Mutations in a minibinder against a DUF192 domain-containing protein

The target is a DUF192 domain-containing protein from Chloroflexota.

Target sequence: MASISWIRVGRAQKPFEPPLSLRVCRTFWSRGRGFLFSPPPPPDQGLLFWYSRPSRWDTAIHMLGVSFSLAVIWLDEKRRVVDRKLARPWQVALVPQKAAQYIIECHPTRLDDFHEGEIIDFIGA

Starting binder sequence: DDDDDDDDDDDDDDDEEDERKIFNSLIFKILFHILYMILFAVLELIEEAEESGDEEEAEELKELAEIIIQIMIIIQKVYEEYYYLMRNND

Modelled complex:
């Protein structure tokens, strides 16, 4: 049975309200799949792309094959929000303003939960 | 044009290199994504062939799926080498 890792996210050691749970994607394969062949996420779920090092170029993403919008939030190695964008269907490139080590992809209504400069807490499952 | 009195050229070069790295990274990711889409389509066709009892077609499609997977593995390995080189080299 494949192990699926989920985390909850929040700020100042408090989970967001409503809650946001993210499925962790640590490999090139799981990040490459992303939301391919998946329905749009509900507002309380999303994906967390987890990279081994911060990078601006390695954390650029595309929306090809994704027919719905997503909130995209880039976090640096200290889990600080360095960029936030609304990704539209079929966008060929979204690039963070600064190097990031994590990317949150979730329902568009969650975009306003994240503000540049804030530290995001990963609250274990 | 003879004097090196300005660091702005270094900043411009860094920006161009970053854009090139971004472009190359996205190309690898898009190619991988296309192959992912093709692989899933082939997997669906395998299931349909098995449900209809066409075992010869199912086996041929499984061979195709294996080839696609090997290509995807190669792309992953090439990207990992690219990442290693670009991470350490300017």
């Amino acid at each position: 049975m494949a192990s699926i890792s989920w985390i909850r996210v929040g700020r100042a050691q408090k989970p967001f309200e409503p809650p946001l749970s993210l499925r962790v994607c640590r490999t090139f394969w799981s990040r490459g799949r992303g939301f391919l062949f998946s329905p749009p996420p509900p507002p309380d779920q999303g994906l967390l792309f987890w990279y081994s090092r911060p990078s601006r170029w390695d954390t650029a993403i595309h929306m090809l094959g994704v027919s719905f919008s997503l909130a995209v939030i880039w976090l640096d190695e200290k889990r600080r929000v360095v960029d936030r964008k609304l990704a539209r269907p079929w966008q060929v490139a979204l690039v963070p303003q600064k190097a990031a080590q994590y990317i949150i992809e979730c329902h568009p209504t969650r975009l306003d939960d994240f503000h540049e400069g804030e530290i995001i807490d990963f609250i274990g499952a | 044009d003879d004097d090196d009195d300005d660091d702005d050229d270094d900043d411009d070069d860094d920006d161009e290199e970053d854009e090139r790295k971004i472009f190359n990274s996205l190309i690898f990711k898009i190619l991988f994504h296309i192959l992912y889409m093709i692989l899933f389509a082939v997997l669906e066709l395998i299931e349909e062939a098995e449900e209809s009892g066409d075992e010869e077609e199912a086996e041929e499609l499984k061979e195709l799926a294996e080839i696609i997977i090997q290509i995807m593995i190669i792309i992953q390995k090439v990207y990992e080498e690219y990442y290693y080189l670009m991470r350490n080299n300017d």

Every structure and every effect on binding described here is a computational judgement of a modelled interface, and none is measured.

1. The predicted effect of F40L on binding is detrimental. In the starting design, F40 on the binder's first helix rests against target R33 and F37. Leucine keeps both partners and also reaches target L36, so the loss does not come from a missing neighbor. A flat aromatic ring probably fits against the arginine and phenylalanine better than a smaller, branched side chain does.

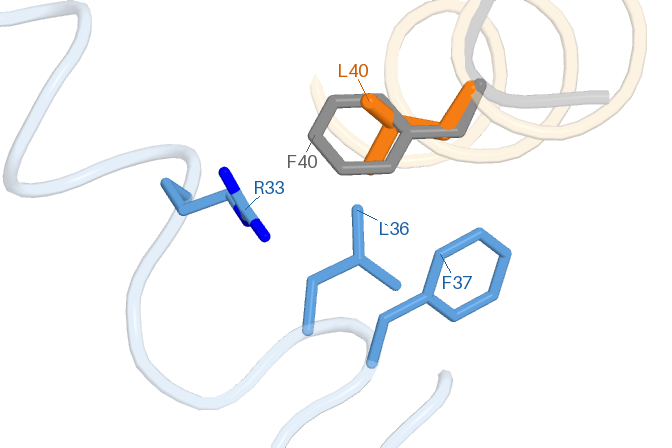
F40L beside target R33, L36 and F37, with the old side chain in gray, the new one in orange and the target's residues in blue. Throughout, dashed lines are the polar contacts of just the one model drawn; the description keeps to bonds found in a majority of the models.

2. K21Y probably brings a large loss in predicted affinity. Binder K21, on the first helix, lies against target W57, as does the tyrosine that replaces it. However, Y82 on the binder's second helix loses its own contact with W57. Several binder side chains share this tryptophan, and a rigid ring at position 21 may disturb their arrangement.

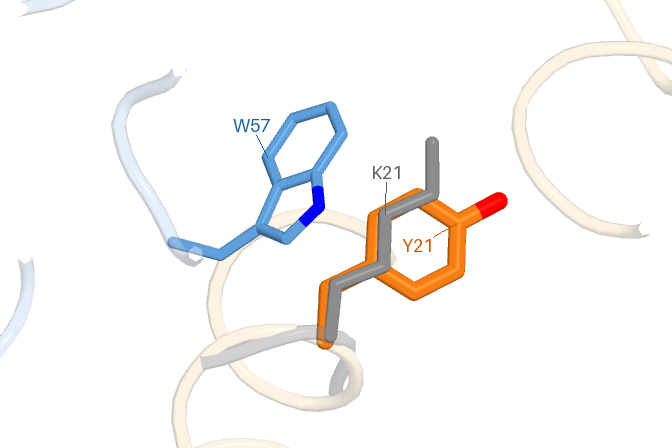
K21Y with target W57.

3. If the binder undergoes K21L, its complex with the target is expected to form less readily. Leucine still touches target W57, and binder Y83 even gains packing and a hydrogen bond with target R53. These contacts do not explain the decline. Lysine may suit the site because it offers the tryptophan both a flexible hydrocarbon chain and a positive charge.

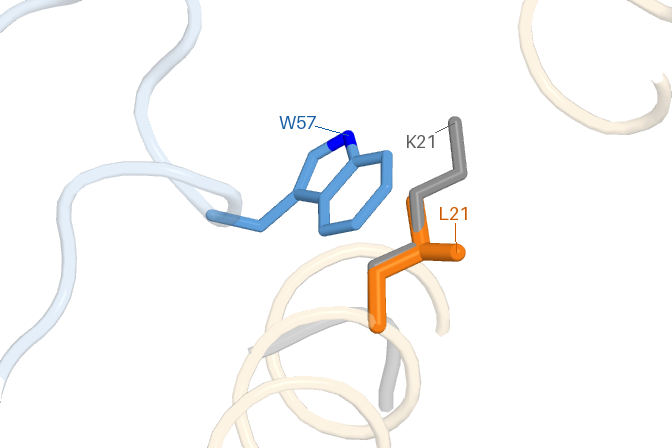
K21L with target W57.

4. The K21R variant is predicted to show weaker binding than the running best, which is still the starting design. Arginine preserves both the charge and the contact with target W57, so positive charge alone is not enough. Taken with the tyrosine and leucine results, this suggests that the slender shape of lysine matters.

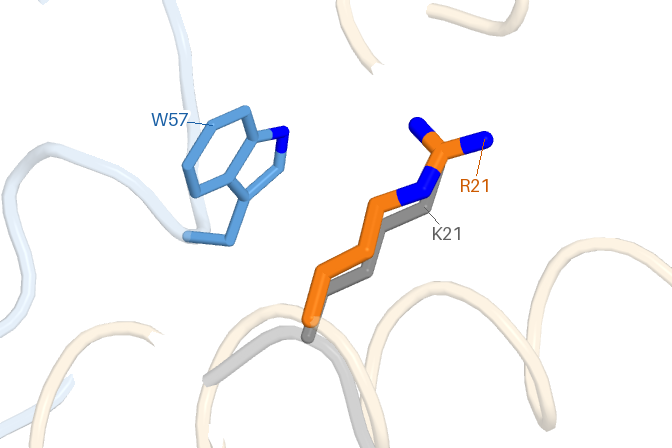
K21R with target W57.

5. D18Q + Q76E likely favors complex formation in the model, and this design becomes the running best. Binder position 18 only grazes target R56 and W57, whether it holds aspartate or glutamine. On the second helix, E76 does what Q76 did, lying against target F28 and hydrogen bonding to target W29. The pair in effect moves a negative charge from one helix to the other, and a carboxylate may be a stronger acceptor for the tryptophan's ring NH. The contacts are unchanged, however, and neither mutation can be credited alone. Both are carried forward.

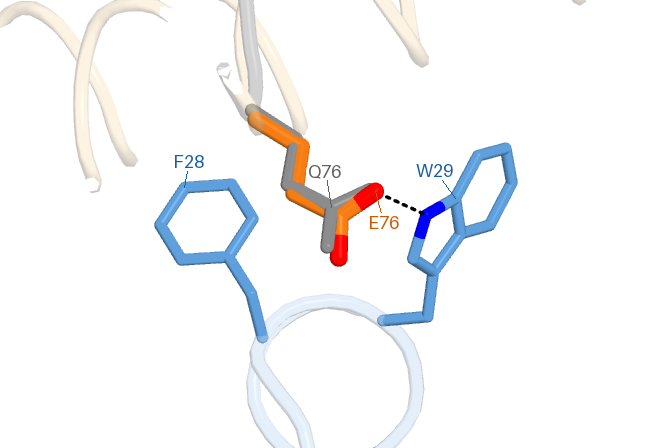
Q76E with target F28 and W29.

6. The computed effect of M72W on binding is strongly detrimental. Methionine and tryptophan at this second-helix position both touch target W29. With the larger residue, binder K29 gains a backbone hydrogen bond with target H62, while binder F40 loses contact with target R33. These changes away from the mutation suggest that the bulky ring shifts the binder, whereas flexible methionine adapts to the space available.

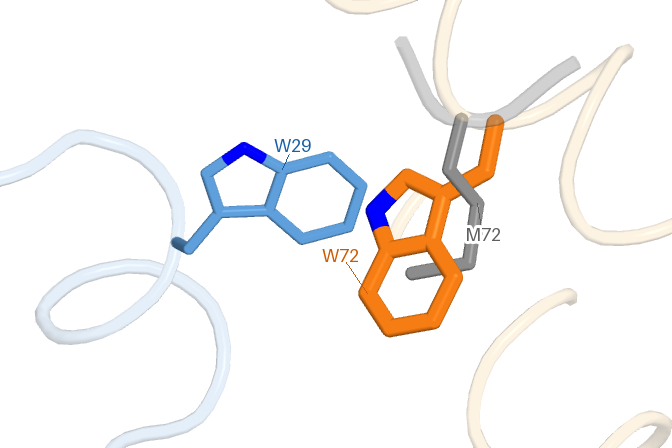
M72W with target W29.

7. K29Y + Y79I probably causes a large drop in predicted affinity. In the running best, binder K29 hydrogen bonds to the backbone of target D58 and A60, and binder Y79 lies against target F28 and D58 while hydrogen bonding to the latter. The variant cannot be placed reliably on the target, so its contacts are unknown. Losing both the lysine's amino group and the original tyrosine's hydroxyl plausibly dismantles the polar anchoring around D58, although the share of each mutation is unresolved.

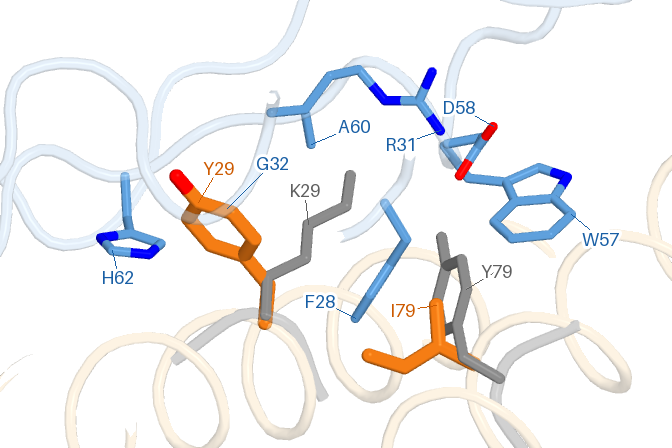
K29Y + Y79I, with the variant laid onto the earlier design's pose, among target F28, R31, G32, W57, D58, A60 and H62.

8. With Q18R, the complex is predicted to form less readily. Neutral glutamine at binder position 18 only brushes target R56 and W57, whereas arginine brings a positive charge close to R56. Repulsion is the likely cause, and it illustrates how a residue that contributes little contact can still impose a penalty.

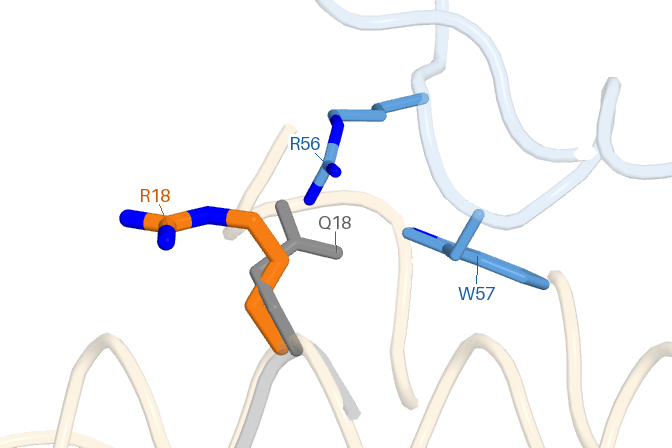
Q18R with target R56 and W57.

9. The Y36L + Y79H variant is expected to bind much more weakly than the running best. Binder Y36 spans target W29, G32, R33 and L36 and hydrogen bonds to the W29 backbone. Leucine retains only the contacts with R33 and L36. Histidine at binder position 79 keeps the F28 contact and the hydrogen bond to target D58, but no longer packs against that aspartate. Elsewhere, binder S25 gains a hydrogen bond to D58 and binder F40 loses touch with target R33. The lost reach and hydroxyl of Y36 offer a plausible explanation, though the histidine may also contribute.

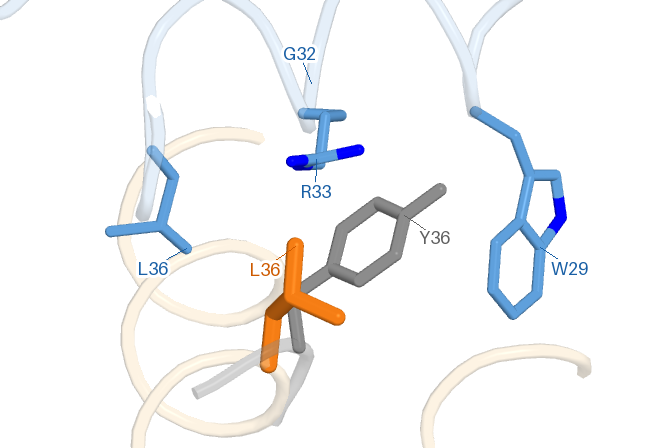
Y36L with target W29, G32, R33 and L36.

10. S25H + H33L likely disfavors complex formation by a wide computed margin. Binder S25 sits against target W57 and hydrogen bonds to its backbone. Binder H33 bonds to the backbone of target G32 and L64 while touching target L36 and H62. No dependable binding arrangement emerges for the variant. Histidine may be too large for the serine's place, and a leucine side chain cannot form hydrogen bonds, so either change could be responsible.

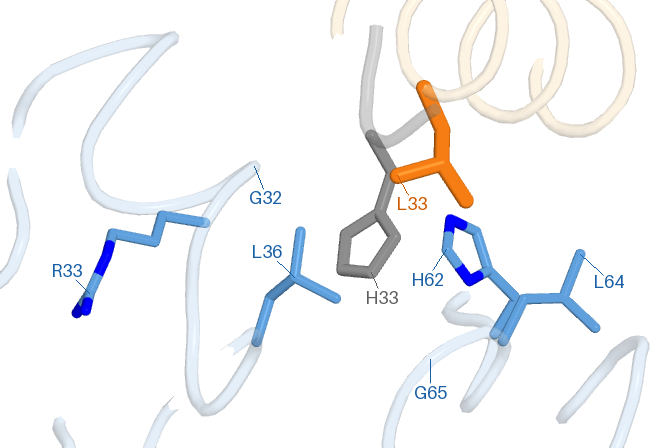
H33L with target G32, R33, L36, H62, L64 and G65.

11. The modelled effect of K21M + I30K on binding is severely detrimental. Binder K21 loses its contact with target W57 on becoming methionine, and the lysine that replaces binder I30 no longer holds steadily to target H62 and L64. Placing a charge where a hydrophobic side chain meets the target is probably costly. The earlier substitutions at position 21 were also unfavorable, however, so I30K cannot take all the blame.

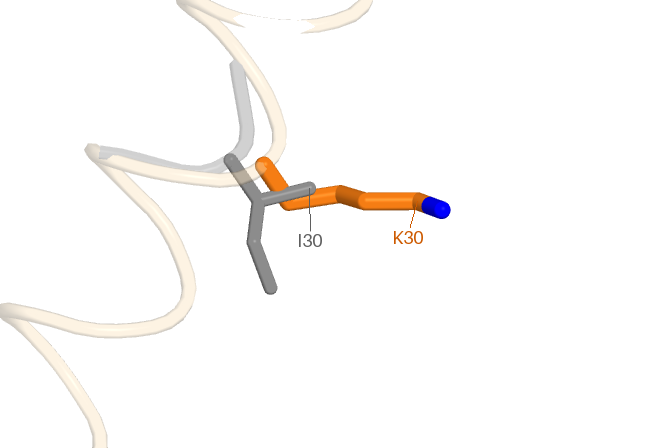
I30K, with the old binder laid onto the new pose and no target residue close enough to be drawn.

12. E19L + Y79I probably means a steep loss in predicted affinity. Binder E19 has no lasting contact with the target, while binder Y79 bridges target F28 and D58, and the variant's position on the target is left uncertain. Y79I has now appeared in two designs with this result, which points to the loss of the ring and its hydrogen bond. That remains an inference, because each design includes another mutation.

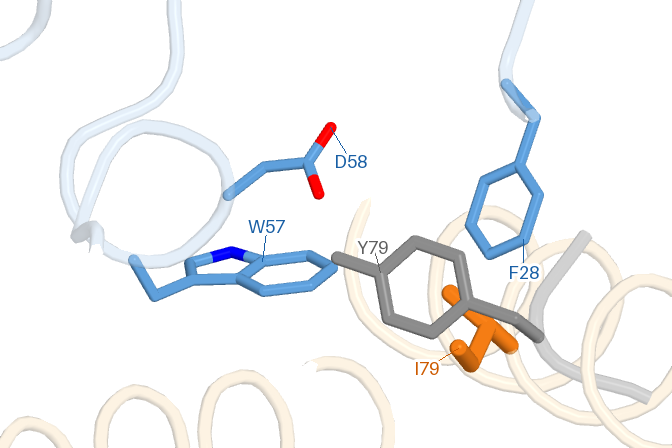
Y79I with target F28, W57 and D58.

13. If the binder undergoes L26F + R87K, the complex is expected to form far less readily. Binder L26 nestles against target A60, I61 and A93. Phenylalanine keeps these partners and extends to target H62, with which binder I30 loses contact. Lysine at binder position 87 still touches target R53, without the close approach of like charges seen with arginine. Binder K29 also gains a salt bridge with target D58, and binder H33 a contact with target L64. These apparent gains do not account for the outcome. The larger ring may crowd I30 aside, but its effect cannot be separated from that of R87K.

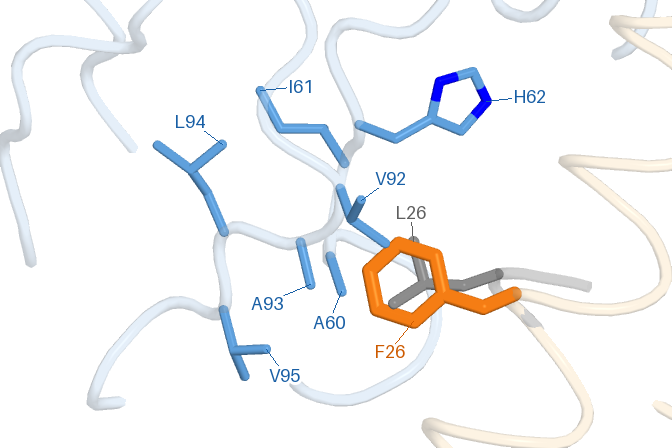
L26F with target A60, I61, H62, V92, A93, L94 and V95.

14. The H33R variant is predicted to show stronger binding than the running best, and it takes over that role, retaining Q18 and E76. Like the histidine, the binder's new arginine touches target L36 and H62 and hydrogen bonds to the backbone of target G32 and L64. It adds a bond to the backbone of the target's own R33. A long side chain ending in a group rich in hydrogen bond donors seems well suited to these backbone carbonyls. As a single mutation, H33R can be credited with the predicted gain.

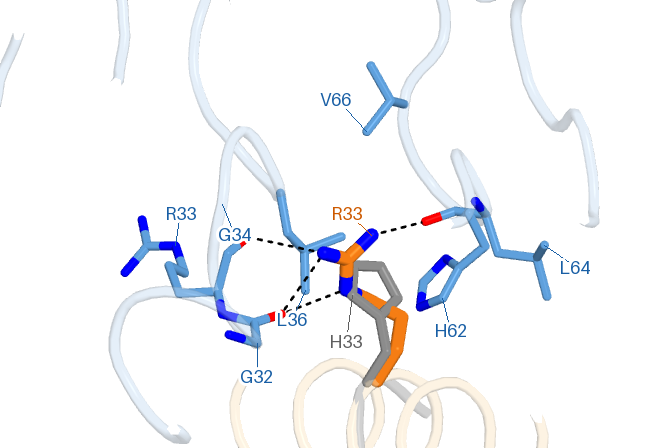
H33R with target G32, R33, G34, L36, H62, L64 and V66.

15. D5L + Q18F likely leaves complex formation about unchanged in the model, and it is not carried forward. Binder position 5 makes no steady contact with either side chain. Binder Q18, which in the current running best rests against target W57, gives way to a phenylalanine that touches both R56 and W57. Meanwhile, binder S25 loses its hydrogen bond to the W57 backbone, so the extra packing and the lost bond may roughly cancel.

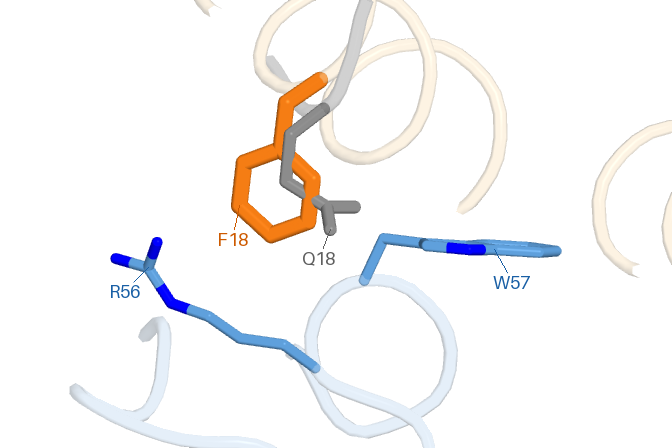
Q18F with target R56 and W57.

16. The predicted effect of I30M + Y82F on binding is neutral, and the running best stays as it is. Methionine at binder position 30 keeps the isoleucine's contacts with target H62 and L64, and phenylalanine at position 82 keeps the tyrosine's contact with target W57. Unless opposing effects cancel, these sites appear to accept conservative changes, and the hydroxyl of Y82 seems dispensable.

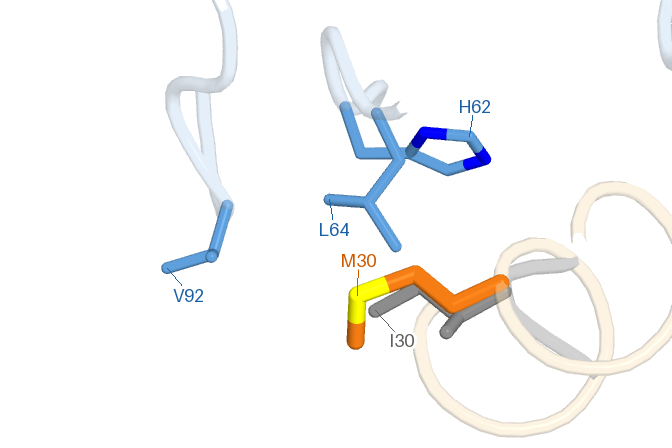
I30M with target H62, L64 and V92.

The best design overall carries D18Q + H33R + Q76E. Its modelled interface is well defined, and it is predicted to bind far better than the starting design.

Final binder sequence: DDDDDDDDDDDDDDDEEQERKIFNSLIFKILFRILYMILFAVLELIEEAEESGDEEEAEELKELAEIIIQIMIIIEKVYEEYYYLMRNND

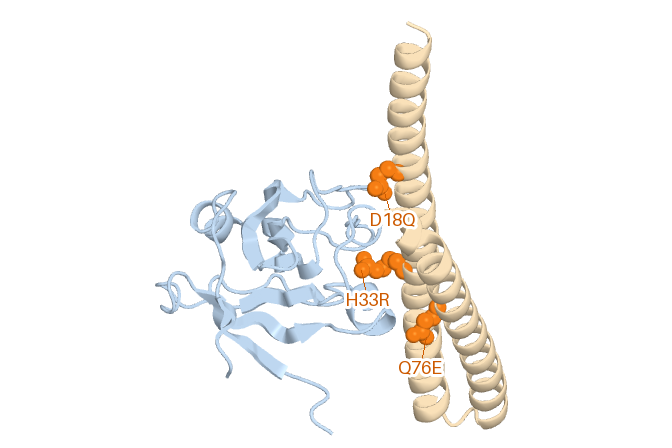
The whole final complex, with the target in pale blue, the binder in pale orange and the side chains that differ from the start as orange spheres.

For this target, the predictions favor a binder whose first helix combines hydrophobic packing with hydrogen bonds to the target's backbone. Binder S25, K29, R33 and Y36 supply those bonds, and arginine at position 33 is the one improvement traced to a single mutation. Around them, the favored binder has leucine at 26, a hydrophobic residue such as isoleucine or methionine at 30, M37 against target L36 and F37, and an aromatic ring at 40.

The target's two exposed tryptophans organize much of the remaining interface. Target W57 is surrounded by binder Q18, K21, I22, S25, Y82, Y83 and M86, with a hydrogen bond from D90. Here lysine is preferred at 21, while either tyrosine or phenylalanine seems to serve at 82. Target F28 and W29 meet binder F32, Y36, a flexible M72 and a hydrogen bond acceptor at 76, with binder Y79 linking F28 to target D58.

The predictions argue against bulky rings at binder positions 21 and 72 and against a positive charge at 18, near target R56. On the weaker evidence of paired mutations, they also discourage enlarging 25 or 26, placing a charge at 30, and removing the hydrogen bonding side chains at 29, 33, 36 or 79. Added contacts often accompany weaker predicted binding, so the favored changes are those that preserve the existing fit.